The target is a DUF2293 domain-containing protein from Hyphomicrobiales.

Target sequence: MTTKRQQAIAKALTSTIPRVPYFDAEAIRGAAGSRRMRDLPPATALWLAAVAYIRHAHTDYDTLLDDGYGRDAARFFVVDAINDVLDRWGATRRLEPDATDEGDDLASGRIDDDQE

Starting nanobody, numbered sequentially along the chain: ELQLVESGGGLVQAGGSLTVSCAASGRVFGINNIGWSRQAPGKERELVAGITSDGSLKYADTVKGRFTISRDNAKNTLYLQMNSLKPEDTAMYYCAAMAKLFTGVPTFYWGQGTQVTVSG

Structure prediction before any mutation:
Amino acid sequence: MTTKRQQAIAKALTSTIPRVPYFDAEAIRGAAGSRRMRDLPPATALWLAAVAYIRHAHTDYDTLLDDGYGRDAARFFVVDAINDVLDRWGATRRLEPDATDEGDDLASGRIDDDQE
Amino acid sequence: ELQLVESGGGLVQAGGSLTVSCAASGRVFGINNIGWSRQAPGKERELVAGITSDGSLKYADTVKGRFTISRDNAKNTLYLQMNSLKPEDTAMYYCAAMAKLFTGVPTFYWGQGTQVTVSG
Repeated sequence: MTTKRQQAIAKALTSTIPRVPYFDAEAIRGAAGSRRMRDLPPATALWLAAVAYIRHAHTDYDTLLDDGYGRDAARFFVVDAINDVLDRWGATRRLEPDATDEGDDLASGRIDDDQE
Repeated sequence: ELQLVESGGGLVQAGGSLTVSCAASGRVFGINNIGWSRQAPGKERELVAGITSDGSLKYADTVKGRFTISRDNAKNTLYLQMNSLKPEDTAMYYCAAMAKLFTGVPTFYWGQGTQVTVSG
């Protein structure tokens, strides 16, 4: 049975990244529906989950960290790569390169939650 | 292929000013994130200032109001003007870019760095 929250997340996914491939969509929905994100509005949870997923799965972010770059540097250098993926997925939003610390922290820190 | 070569580093007294430059070989204008990072001994390489492909700017909080990043696309050169320098600004300064060249695959490029030493 699909909850109202799961339905809202699925709707947000379709409206925000309508051309996301199936297996990427599965991962993003799972992360957005995780226990860690339950207090966020569904569309906010979906957006933060999508950005974090793309950053780790579709950019060199983790490689830059392994090479000794700090998180702020690594995030800066991959912003265009994230937005390229969002463009290919038909995204209605972009990641802003000078977003507030709060937004950047949420986007980078939420993917390590369990996937319930 | 992209090469980035930094220059303009040196020794400067606290309160002084210095401009470092990064010459880029090849056409990387207006489509890539490019910027300055710095690394002091024993520390990770931190972002100082950057320019996205759409021209948006980002500065580390520790340098806002003192440093200015700029780009001259005609000369393929990135600049960092550093004013009101402090001893804690002492570091190796690196120019770097995430660029899509002929392949269309974003690839990370960086230079050898230029040393900035602030005494005082």

All structures and binding outcomes here are computed predictions, not laboratory measurements.

## Variant 1: N32G

Problem: Is the nanobody a worse binder after N32G in CDR1?

Solution: No, it is predicted to bind better, and becomes the baseline. Both asparagine and glycine only graze the target's Asp80. Elsewhere, the binder's Leu47 and Pro106 gain contact with target Phe77 and Ala81 respectively, while its Asn33 leaves Phe77. Glycine's flexibility may let the binder settle differently.

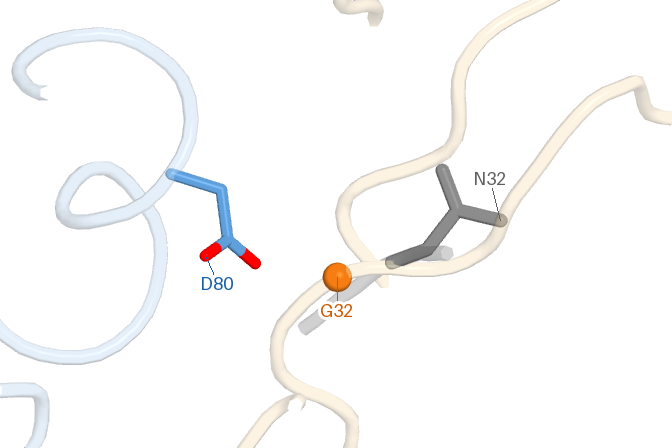
N32G beside target Asp80, with the old side chain gray, the new one orange and target residues blue. Dashes in these pictures mark polar contacts in a single prediction; only those that persist from model to model count as bonds in the text.

## Variant 2: I51P and S53G

Problem: Do I51P and S53G in CDR2 strengthen the hold on the target?

Solution: No, predicted binding is far weaker. The binder's Ile51 lightly brushes target Phe76, and its Ser53 hydrogen-bonds to target Asp80, but the variant cannot be placed reliably. Proline may distort the backbone, though the two effects are not separated.

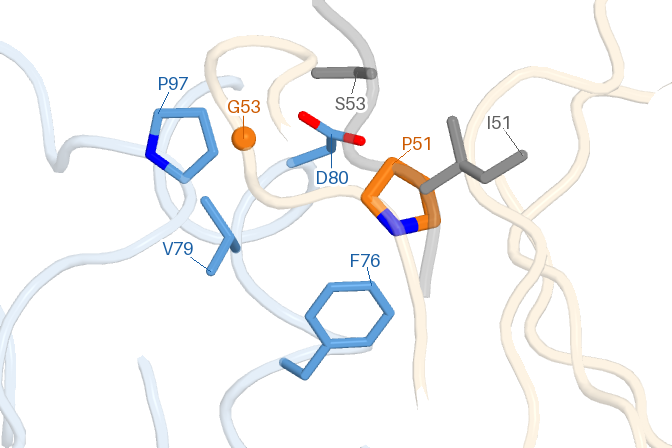
I51P and S53G laid onto the baseline pose, near target Phe76, Val79, Asp80 and Pro97.

## Variant 3: G35Y and D54N

Problem: Do G35Y in CDR1 and D54N in CDR2 leave binding better or worse?

Solution: Worse, by prediction. The binder's Gly35 and Asp54 only skim target Phe77 and Pro97. Its new Tyr35 lies against target Phe77 and Asp60, hydrogen-bonding to the latter, while Asn54 hydrogen-bonds to target Asp84. These bonds belong to a different pose, perhaps because tyrosine does not fit the original one.

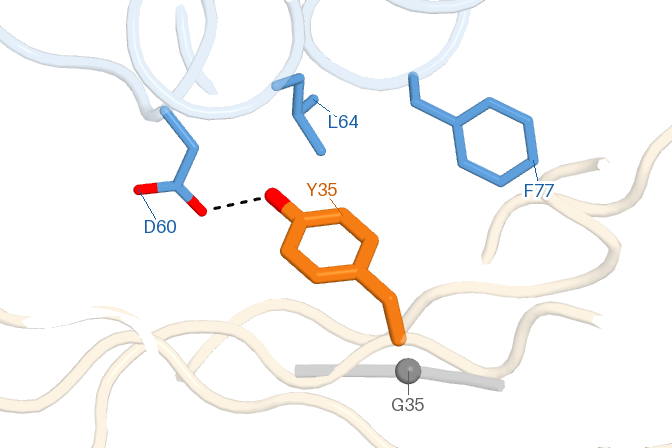
G35Y near target Asp60, Leu64 and Phe77, with the old binder laid onto the new pose.

## Variant 4: F29S and A97Y

Problem: Is binding worse after F29S in CDR1 and A97Y in CDR3?

Solution: No, modelled binding improves, and both substitutions join the baseline. Binder position 29 has no lasting target contact before or after, and position 97 loses a faint one with target Phe77. The binder's Pro106 now reaches target Asp84, suggesting an indirect effect that cannot be assigned to either substitution.

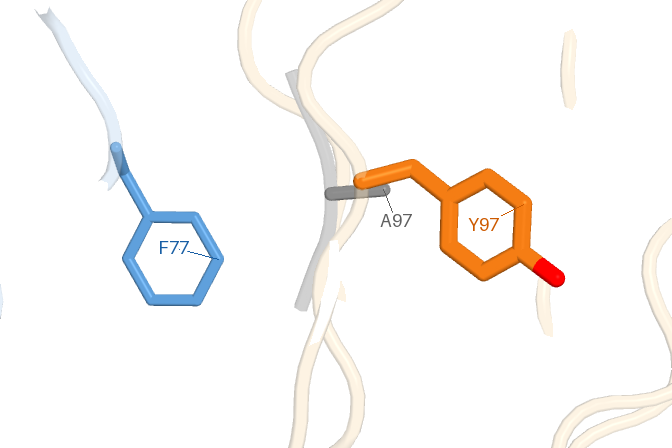
A97Y shown with target Phe77.

## Variant 5: A96G and F108L

Problem: Do A96G and F108L in CDR3 tighten the binder's grip?

Solution: No, computed binding weakens. Without its methyl group, binder position 96 scarcely reaches target Phe77. Leucine at 108 keeps phenylalanine's target partners, Leu64, Tyr69 and Phe77. The binder's Met98 gains contact with Phe77, while its Pro106 loses target Asp84. Two smaller residues may fill this hydrophobic patch less well.

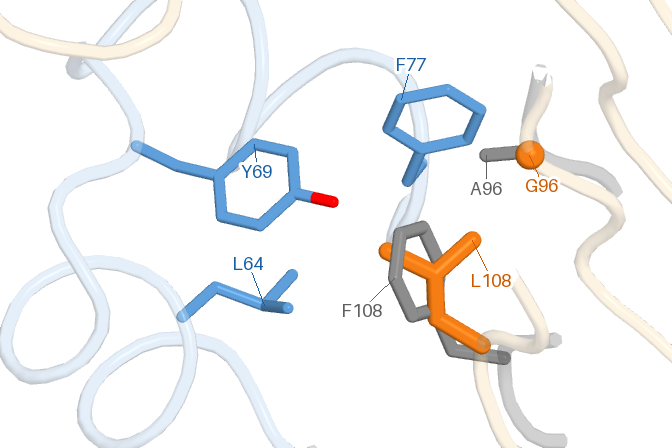
A96G and F108L with target Leu64, Tyr69 and Phe77.

## Variant 6: P106W

Problem: With P106W in CDR3, does the nanobody bind the target better or worse than the baseline does?

Solution: Better, in the prediction, so the substitution enters the baseline. Proline rests against the target's Ala81 and Asp84; tryptophan keeps both and adds Asp80. Its broad ring probably covers more of this helix face. The binder's Met98 also picks up target Phe77.

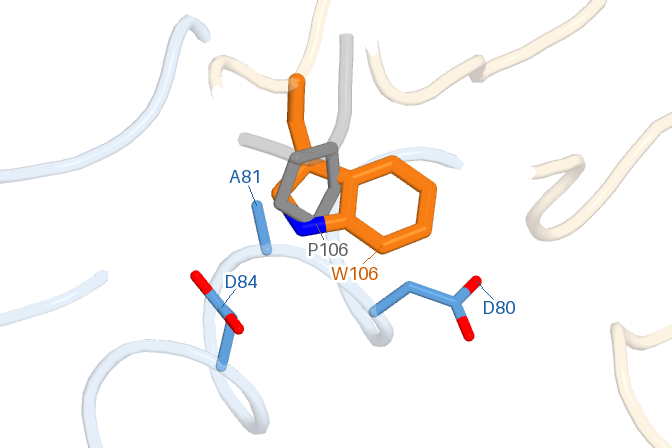
P106W with target Asp80, Ala81 and Asp84.

## Variant 7: D54E

Problem: Does D54E in CDR2 give a worse binder?

Solution: No, expected binding is about the same, and the baseline stands. Aspartate hardly reaches target Pro97, whereas the longer glutamate forms a salt bridge with target Arg94. Such pairs often gain little, because both charges give up water.

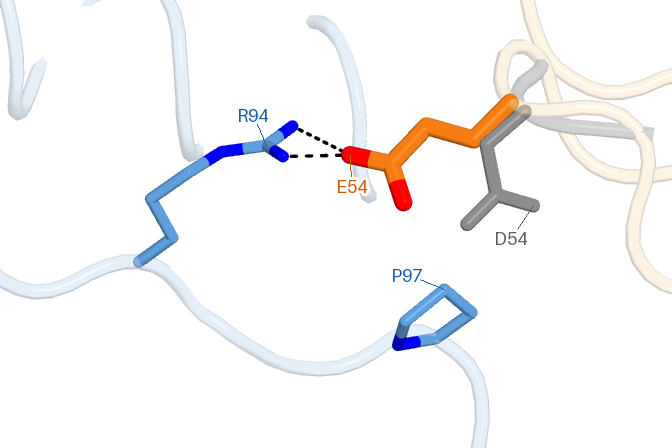
D54E with target Arg94 and Pro97.

## Variant 8: A96M

Problem: Does A96M in CDR3 strengthen binding?

Solution: No, binding is predicted to weaken. Alanine sits against target Phe77, and methionine adds target Tyr69, while the binder's Thr52 gains target Phe76. Despite these extra contacts, the long side chain may crowd the aromatic rings.

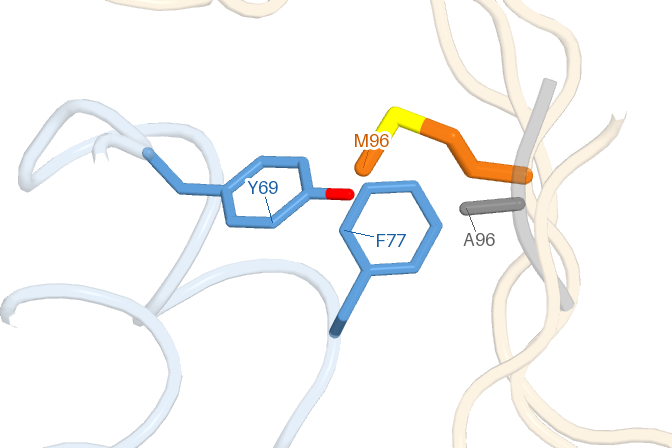
A96M with target Tyr69 and Phe77.

## Variant 9: G104N

Problem: Is binding better or worse with G104N in CDR3?

Solution: Neither; modelled binding is about equal, so the substitution is not kept. Glycine just brushes target Asp84 and asparagine finds no consistent partner, so little changes at the interface.

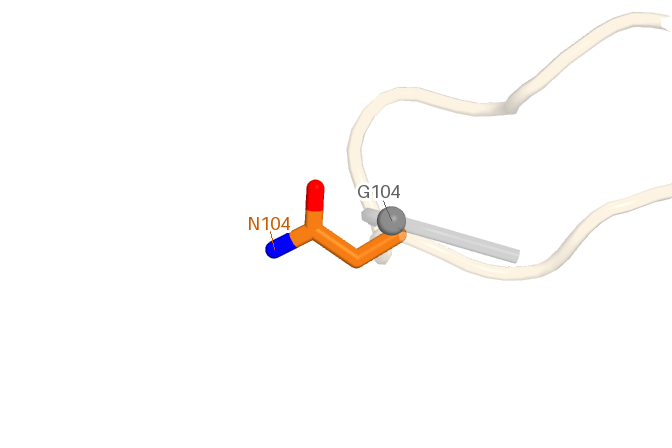
G104N, with no target residue close enough to draw.

## Variant 10: I34N

Problem: Is the binder worse off after I34N in CDR1?

Solution: No, predicted binding is similar, and the baseline is unchanged. Both residues only graze target Phe76 and Phe77, which may be why swapping a hydrophobic side chain for a polar one matters little.

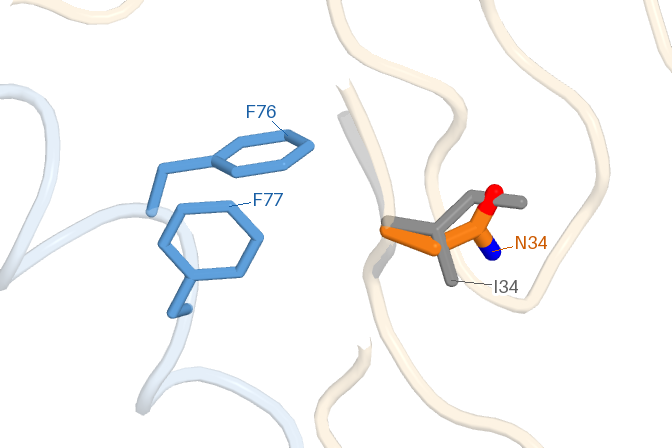
I34N with target Phe76 and Phe77.

## Variant 11: S53G and A96D

Problem: Do S53G in CDR2 and A96D in CDR3 strengthen the hold?

Solution: No, computed binding stays roughly level, and neither is kept. Binder position 53 loses its hydrogen bond to target Asp80. Aspartate at 96 retains target Phe77 and adds packing and a hydrogen bond with target Tyr69. The binder's Thr52 gains target Phe76, while its Met98 leaves Phe77. Gains and losses may cancel. Tolerance of S53G here points to proline as the likelier trouble in variant 2.

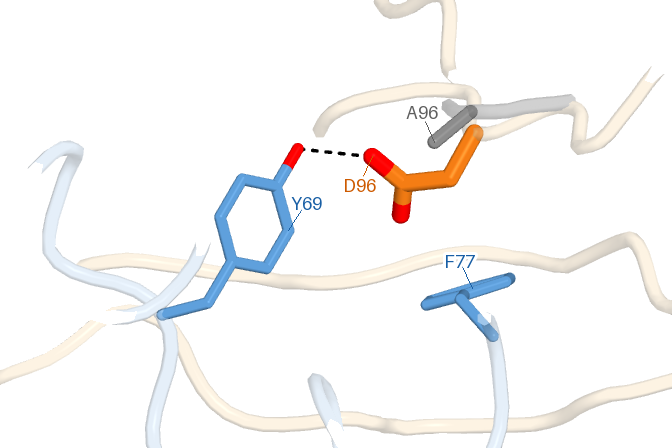
A96D with target Tyr69 and Phe77.

## Variant 12: G35M

Problem: Does G35M in CDR1 leave binding better or worse?

Solution: Far worse, by prediction. Where glycine scarcely meets target Phe77, methionine presses against the target's Tyr69, Ala73, Phe76 and Phe77. The binder's Leu47 loses Phe77 as its Thr52 gains Phe76. Together with variant 3, this suggests that a bulky side chain here takes space the target needs.

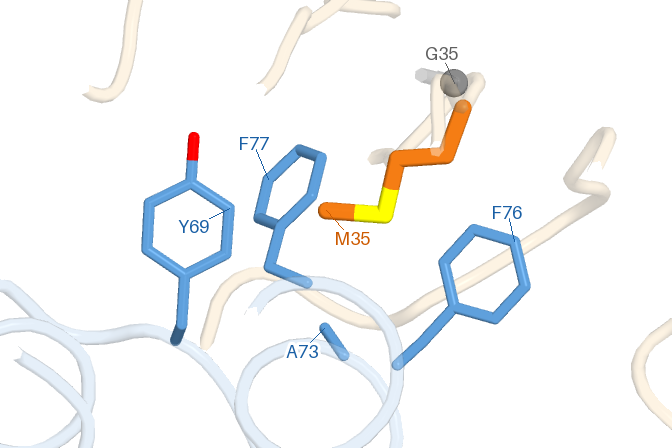
G35M with target Tyr69, Ala73, Phe76 and Phe77.

## Variant 13: S53E and F108W

Problem: Is binding worse after S53E in CDR2 and F108W in CDR3?

Solution: Yes, it is predicted to be far worse. Glutamate replaces serine's hydrogen bond to target Asp80 with a nearby like charge. Tryptophan keeps target Leu64 and Tyr69 but loses Phe77. Repulsion, poorer fit or both could be responsible.

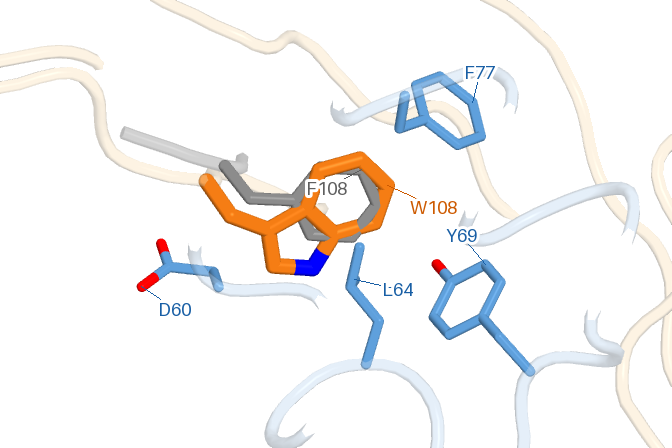
F108W with target Asp60, Leu64, Tyr69 and Phe77.

## Variant 14: S53R

Problem: Does S53R in CDR2 strengthen the interaction?

Solution: No, expected binding hardly moves, so serine stays. Arginine trades the hydrogen bond to target Asp80 for packing against it. Although their charges are opposite, no salt bridge appears.

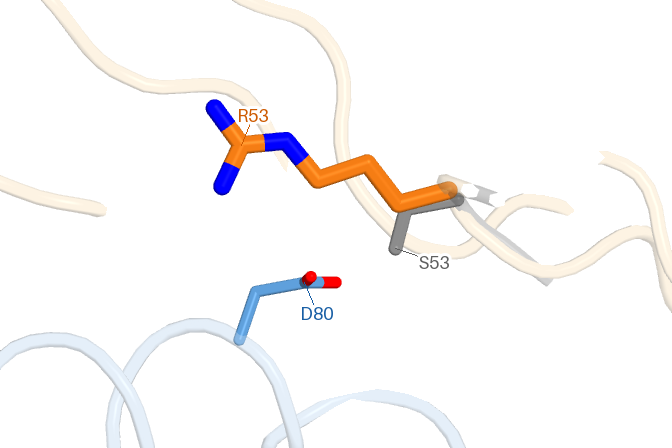
S53R beside target Asp80.

## Variant 15: I34V and D54E

Problem: Is binding better or worse with I34V in CDR1 and D54E in CDR2?

Solution: Neither; predicted binding roughly matches the baseline, which is retained. Valine, like isoleucine, skims target Phe76 and Phe77. Glutamate, like aspartate, grazes target Pro97. The salt bridge of variant 7 does not recur, suggesting it is unreliable.

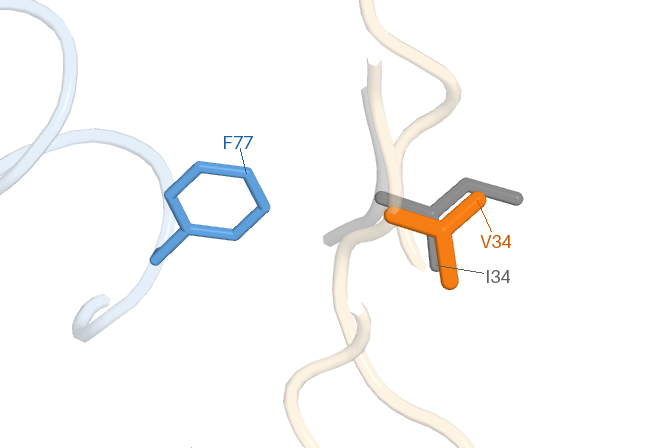
I34V beside target Phe77.

## Variant 16: F108M

Problem: Does F108M in CDR3 make a worse binder?

Solution: No, modelled binding is about the same, and phenylalanine stays. Methionine covers the same target residues, Leu64, Tyr69 and Phe77, while the binder's Trp106 gains a hydrogen bond to target Asp84. A flexible hydrophobic chain can apparently stand in for the ring.

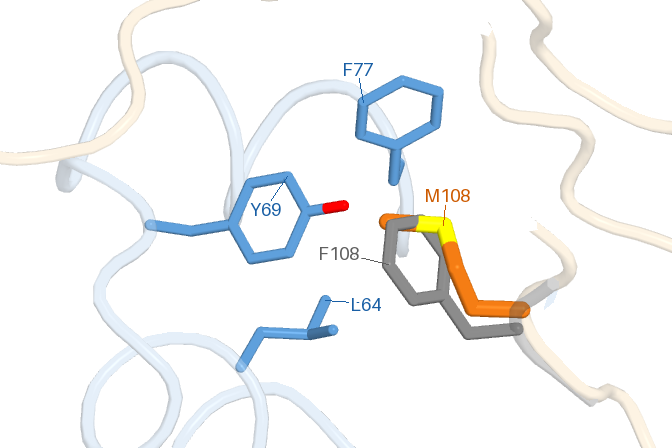
F108M with target Leu64, Tyr69 and Phe77.

## What the target wants

The best design is variant 6, carrying F29S, N32G, A97Y and P106W. It is predicted to bind far better than the start, with a confidently modelled interface.

Final sequence: ELQLVESGGGLVQAGGSLTVSCAASGRVSGIGNIGWSRQAPGKERELVAGITSDGSLKYADTVKGRFTISRDNAKNTLYLQMNSLKPEDTAMYYCAYMAKLFTGVWTFYWGQGTQVTVSG

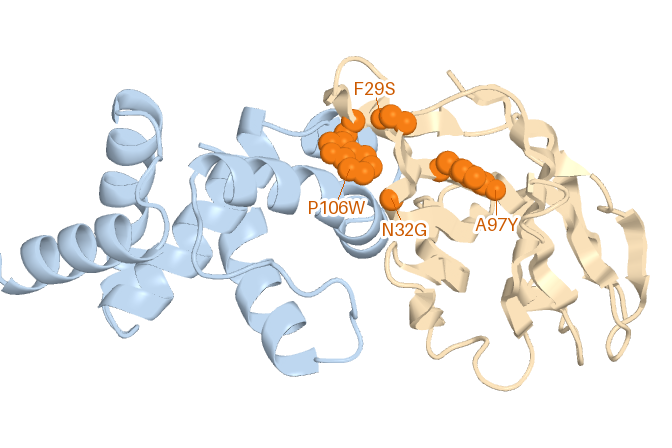
The final complex, with the target pale blue, the binder pale orange and side chains that differ from the start as orange spheres.

The predictions favor hydrophobic cover over the target's Tyr69, Phe76 and Phe77, supplied by the binder's Leu47, Ala96, Met98 and phenylalanine or methionine at 108. They also favor tryptophan at binder position 106, glycine at 32, and the pair Ser29 and Tyr97.

Polar contacts surround this core. The binder's Arg45 hydrogen-bonds to the target loop from Gly68 to Gly70, its Asn33 to target Phe76 and Asp80, and its Lys100 forms a salt bridge with target Asp84, though no variant tests these three. Binder positions 34, 54 and 104 tolerate the single substitutions tried, and Ser53's hydrogen bond appears dispensable.

The predictions disfavor bulk at binder position 35 and methionine at 96, even though both add contacts. Proline at 51, glutamate at 53, glycine at 96, and leucine or tryptophan at 108 also warrant caution, although each appears only alongside another substitution.